Designing a minibinder against an IraD/Gp25-like protein

An arginine projects from the middle of a helix on the target, offering a partner both a positive charge and a long stem to lean on. The rest of that helix and a nearby strand complete the site. The target is an IraD/Gp25-like domain-containing protein from a Hydrogenophaga species, and the sequence here may be just one domain of it.

Target sequence: MLNDRAARLATDVDDIHQEVLLVLYTPLGADIHRPDFGCEWWQWIDSPINYARPHIVRAVVSAIERWVIRIELVRVVLTQRDDNNYASKDLLVEWKFADGVAEQIFSSNVRLDDLLASLGVITQ

The starting binder has 65 residues: QSPKELAKEFIELAKKKPSTKKIIYEAIVDMFESAEELREFMENNPDIFDEEAMEEIMEEFEEKQ

Here is the predicted structure of the unmutated complex.
């Protein structure tokens, strides 16, 4: 009973994590059945962090609110690991389930430079 | 894209999904280095920022101090 509930919660959290990654991973137009599905954050990856932050946050919030409808966003944070490498950006997305069943805040951490490398292979 | 166009998109998102207001107001605050710069920007763009939004955004700036 308690183990079953905990297992279902862990599965749901992982599913949301994958939904967030999928939205960020998908260029607009790549899903032919949903051409508006995706997020175009990558345009600012090579910009200084203070210039990039509002643009990337806008793109991410807009995409997640549209496509990851089971959650409410709590916080979105963009940081840069290496001051000499603009591409070394990390995105932290904090969220909770929209239906209010669990009040716990969960997080999804994304290394945007790793994700960009995958996009380069796909969008060639 | 100008700061004005970006702020307009942010405010439109906050109106459509009020649950995003805190995230969006923090993002707007982060665009500016001082309270004076932020207040001047909002006062120069009354078509984007109504008085309630300006008050709430200034409160967010103070919370981050």
């Amino acid at each position: 009973m308690l183990n079953d509930r905990a297992a279902r919660l862990a599965t749901d959290v992982d599913d949301i994590h994958q939904e967030v990654l999928l939205v960020l991973y998908t260029p607009l137009g790549a899903d032919i059945h949903r051409p508006d599905f995706g997020c175009e954050w990558w345009q600012w990856i090579d910009s200084p962090i203070n210039y990039a932050r509002p643009h990337i946050v806008r793109a991410v919030v807009s995409a997640i609110e549209r496509w990851v409808i089971r959650i409410e966003l709590v916080r979105v944070v963009l940081t840069q690991r290496d001051d000499n490498n603009y591409a070394s950006k990390d995105l932290l997305v904090e969220w909770k389930f929209a239906d209010g069943v669990a009040e716990q805040i969960f997080s999804s951490n994304v290394r945007l430079d790793d994700l960009l490398a995958s996009l380069g292979v796909i969008t060639q | 894209q100008s700061p004005k166009e970006l702020a307009k998109e942010f405010i439109e998102l906050a109106k459509k999904k009020p649950s995003t207001k805190k995230i969006i107001y923090e993002a707007i605050v982060d665009m500016f280095e001082s309270a004076e710069e932020l207040r001047e920007f909002m006062e120069n763009n009354p078509d984007i920022f109504d008085e309630e939004a300006m008050e709430e955004i200034m409160e967010e700036f103070e919370e981050k101090q």

All structures and binding outcomes here are computed, not measured.

At the start, L6, E9 and F10 on the binder's first helix surround that arginine, R58, with E9 forming a salt bridge. Binder L6, F10 and M31 rest against target P54, L13 meets target S62, and the loop residue T20 meets target E65. From the binder's second helix, I23 lies along the target strand from L73 to V76. Each mutant is made from the working design, the best so far, and compared with it.

The first mutant carries F10L and T20S, and its predicted affinity exceeds that of the starting design. Leucine keeps the contact with target R58 but gives up P54, while serine hydrogen-bonds to target E65, which threonine only leaned on. Binder L6, L13 and A27 also pick up target H55, V61 and P54, respectively. The smaller side chains may let the helices settle closer, though neither can be credited alone. Both are carried forward.

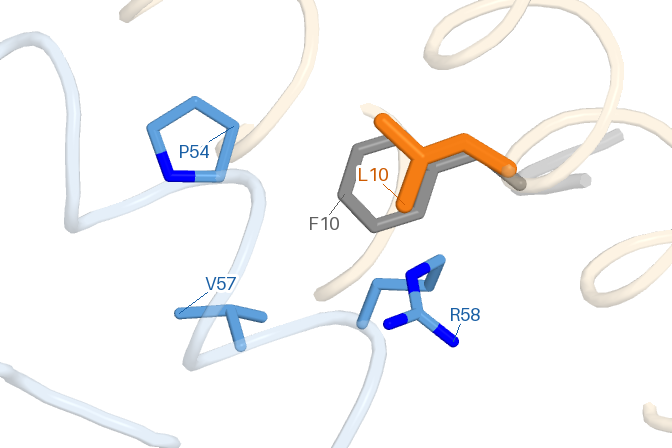
Binder F10L near target P54, V57 and R58, with the old side chain in gray, the new one in orange and target residues in blue. These views use one predicted model apiece and draw its polar contacts as dashes; the text counts only contacts that most of the models share.

L10I is predicted to make the binder bind far worse. Both isomers touch target R58, so the contacts do not explain the drop. Isoleucine branches right beside the backbone, and that shape may fit poorly at this point in the helix. L10 stays.

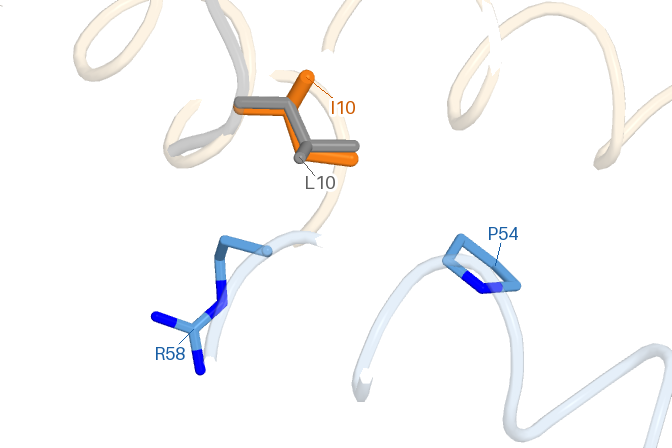
Binder L10I beside target P54 and R58.

After S20I, I23Y and A27L, the binder is expected to show a large loss in affinity. In the working design, S20 bonds to target E65, I23 covers the strand and A27 sits against target P54 and V57. The mutant cannot be placed reliably, so its contacts are unknown. All three side chains grow, which makes crowding plausible, and none is kept.

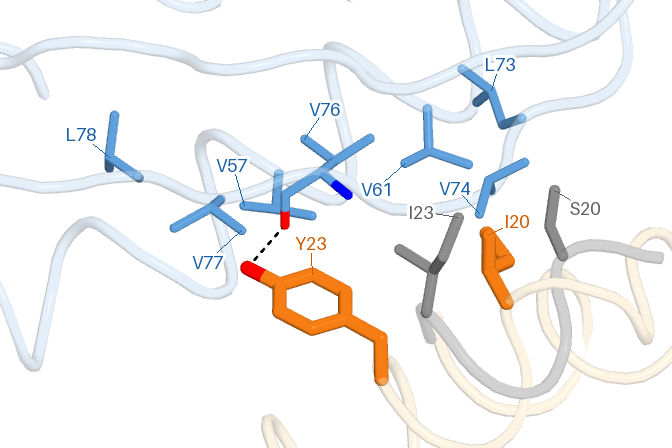
Binder I23Y and S20I, with target V57, V61, L73, V74 and V76 among the residues drawn.

Relative to the working design, A7I, E12D and E43N together seem to favor complex formation in the model. None of these helical positions touches the target consistently, before or after, and binder D30 loses its packing against target R53. The contacts leave the gain unexplained, although an effect on the binder's own fold is possible. All three join the working design.

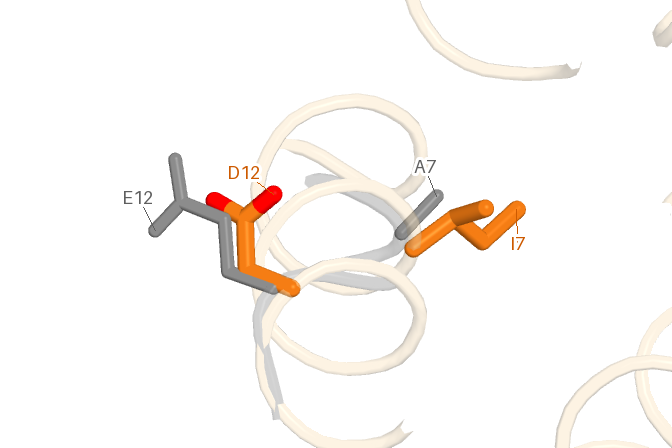
Binder A7I and E12D, with no target residue near enough to draw.

The computed affinity conferred by Q1I, L6I and D30E roughly equals that of the working design. I1 rests on target H55, which glutamine only grazed, and I6 keeps leucine's contacts with target P54, H55 and R58. The longer E30 reaches target R53 to form a salt bridge. Extra contacts need not add up to a better design, and these substitutions are set aside.

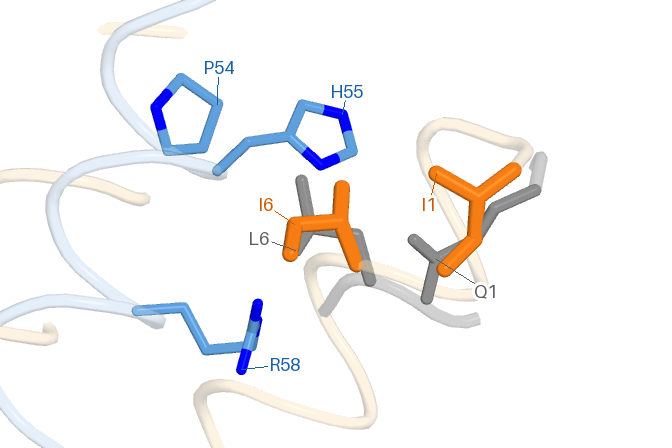
Binder L6I and Q1I near target P54, H55 and R58.

S20K makes the binder a far poorer predicted partner. Lysine forms salt bridges with target E65 and E72 and lies against L73, which sounds attractive. However, the serine hydrogen bond is gone, and binder L13 loses target S62. A long side chain here may push the neighboring helix out of place, at a cost that charge pairing cannot repay. S20 is retained.

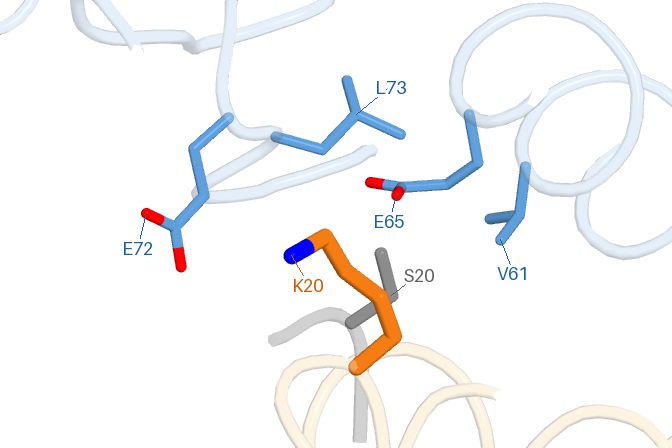
Binder S20K among target V61, E65, E72 and L73.

With K17R and A27W, modelled affinity falls steeply. Beforehand, K17 leans on target E65 and A27 on target V57; afterward, no dependable arrangement of the complex emerges. Tryptophan may be too large for the space that alanine fills against the target helix, but its effect cannot be separated from the arginine's. Both are dropped.

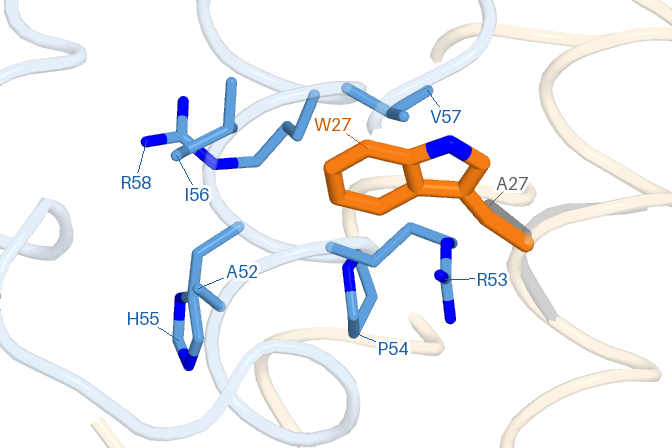
Binder A27W laid onto the earlier design's pose, beside target residues A52 through R58.

L10V, S19K and D30V together are predicted to strongly disfavor complex formation. L10 had packed against target R58, whereas S19 and D30 only brushed the target, and the mutant's position is too uncertain to read. Valine shares the early branching of isoleucine, so L10V is a reasonable suspect, though an unproven one. The working design stands.

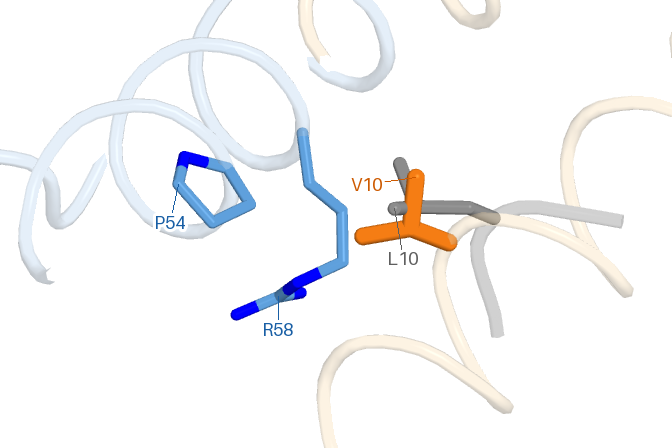
Binder L10V next to target P54 and R58.

The predicted affinity conferred by K17P is about level with that of the working design. Proline gives up lysine's contact with target E65, and binder L13 trades target V61 for R58. This suggests that lysine contributes little in this loop, or that the changes offset one another. Proline is not adopted.

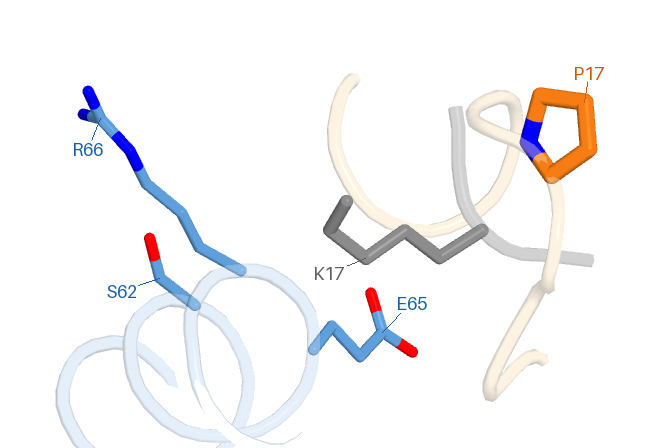
Binder K17P near target S62, E65 and R66.

L6E, K17R and S20T are computed to make binding far weaker. The original residues supplied packing against target P54, H55, R58 and E65, plus the hydrogen bond to E65, and the mutant yields no trustworthy structure for comparison. Burying a charge where leucine sat could be costly, but the two loop substitutions may share the blame. None is carried forward.

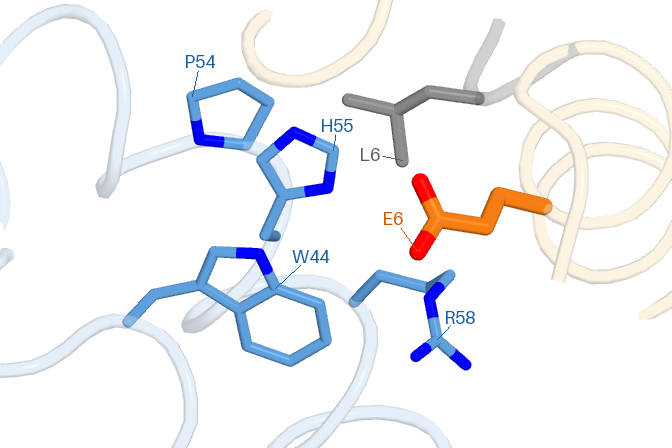
Binder L6E with target W44, P54, H55 and R58.

After L10F and S20R, the binder shows a large predicted loss in affinity. The model no longer settles on a binding mode, so the fate of the contacts with target R58 and E65 is unknown. Phenylalanine was accommodated in the starting design, while arginine resembles the lysine that fared badly at position 20. That points tentatively to S20R, and neither substitution is kept.

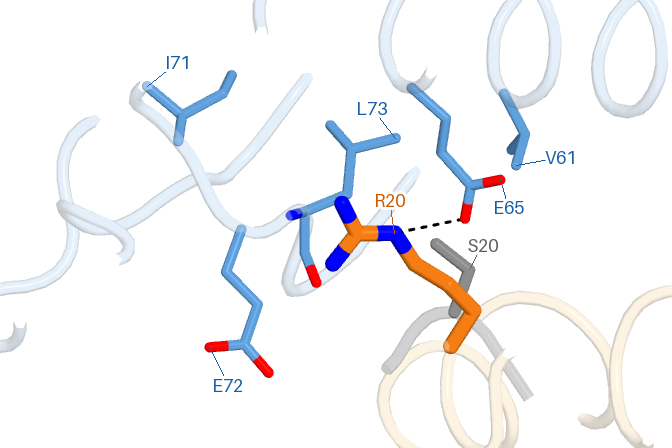
Binder S20R among target V61, E65, I71, E72 and L73.

Relative to the working design, K17Y seems to strongly favor the modelled complex. Tyrosine lies against target E65, as lysine did, and binder L13 adds target R58, this time without surrendering V61. As the only substitution, tyrosine earns the credit. Its broad, rigid ring may cover this part of the target helix better than a flexible lysine, although the contacts change little for so large a gain. Y17 enters the working design.

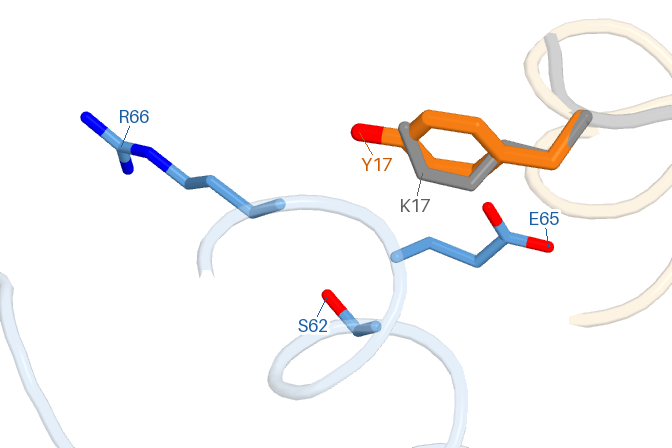
Binder K17Y beside target S62, E65 and R66.

The expected affinity conferred by Y17H, S19G and S20E trails that of the working design. Histidine keeps the contact with target E65 and adds a hydrogen bond, while glycine nearly loses serine's contact with target E72. E20 bonds to the backbone of target L73 but brings a negative charge close to E65. Elsewhere, binder A27 gains target P54 and binder I24 loses target V61. Repulsion and lost packing may outweigh the new bonds, and the mutant is discarded.

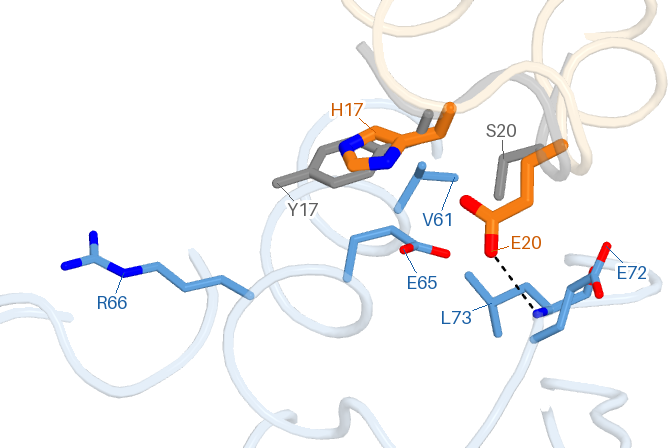
Binder S20E and Y17H with target V61, E65, R66, E72 and L73.

Y17A and I24T are predicted to weaken binding sharply. Alanine still touches target E65, but with much less side chain to offer. Threonine hardly reaches target V61, where isoleucine had packed, and binder L13 loses target R58. Both substitutions remove nonpolar surface, a likely cause that cannot be divided between them. Y17 and I24 stay.

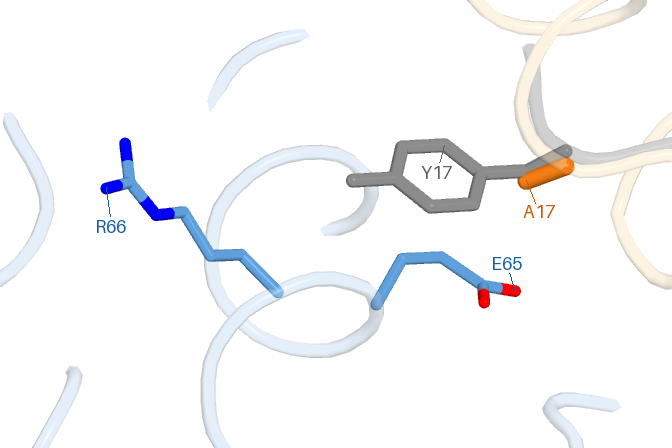
Binder Y17A near target E65 and R66.

After L10V, S19G and I23D, computed affinity drops far below that of the working design. The original residues contacted target R58, E72 and the stretch from L73 to V76, respectively, and the mutant has no reliable placement. Aspartate should be a poor match for the strand's leucine and valines, but L10V is already suspect, so the cause is unresolved. All three are rejected.

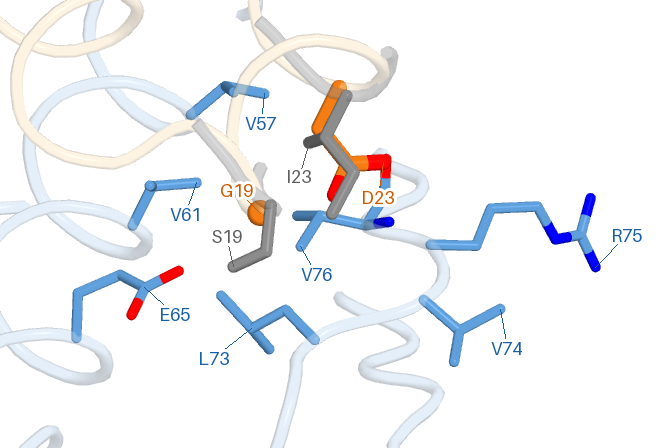
Binder I23D and S19G laid onto the earlier design's pose, near target V57, V61, E65 and L73 through V76.

Relative to the working design, L6K is predicted to heavily disfavor complex formation. Leucine spans target P54, H55 and R58, whereas lysine retains only H55. The lost nonpolar packing probably matters, and a positive charge may also be unwelcome near the arginine. L6 is retained.

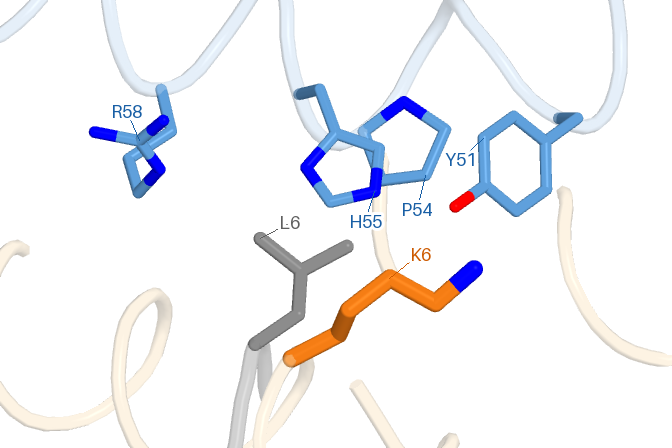
Binder L6K with target Y51, P54, H55 and R58.

The best design overall is the K17Y mutant, which also carries A7I, F10L, E12D, T20S and E43N. It is predicted to bind far better than the starting design, and its interface is modelled with confidence.

Final sequence: QSPKELIKELIDLAKKYPSSKKIIYEAIVDMFESAEELREFMNNNPDIFDEEAMEEIMEEFEEKQ

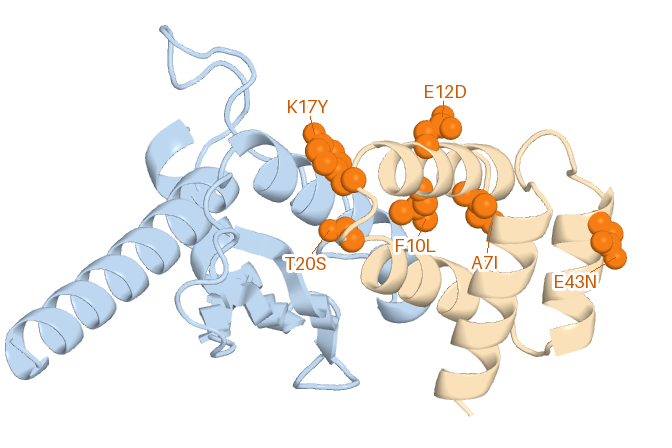
The whole final complex, with the target in pale blue, the binder in pale orange and side chains that differ from the start as orange spheres.

The predictions favor a binder that surrounds target R58 with nonpolar side chains at positions 6, 10 and 13, alongside a salt bridge from E9, though positions 9 and 13 were never varied. Leucine is preferred at 10, while 6 appears to accept isoleucine too. At target E65, they favor tyrosine at 17, the clearest single gain, and a small, hydrogen-bonding serine at 20. Binder I23, I24, A27 and M31 complete a nonpolar face against the target strand, V61, V57 and P54, respectively.

Single substitutions argue against lysine at 6 or 20 and isoleucine at 10. Less directly, the combined mutants argue against acids at 6, 20 or 23, added bulk at 20, 23 or 27, and a polar residue at 24. On this surface, the predictions favor a close fit over additional salt bridges.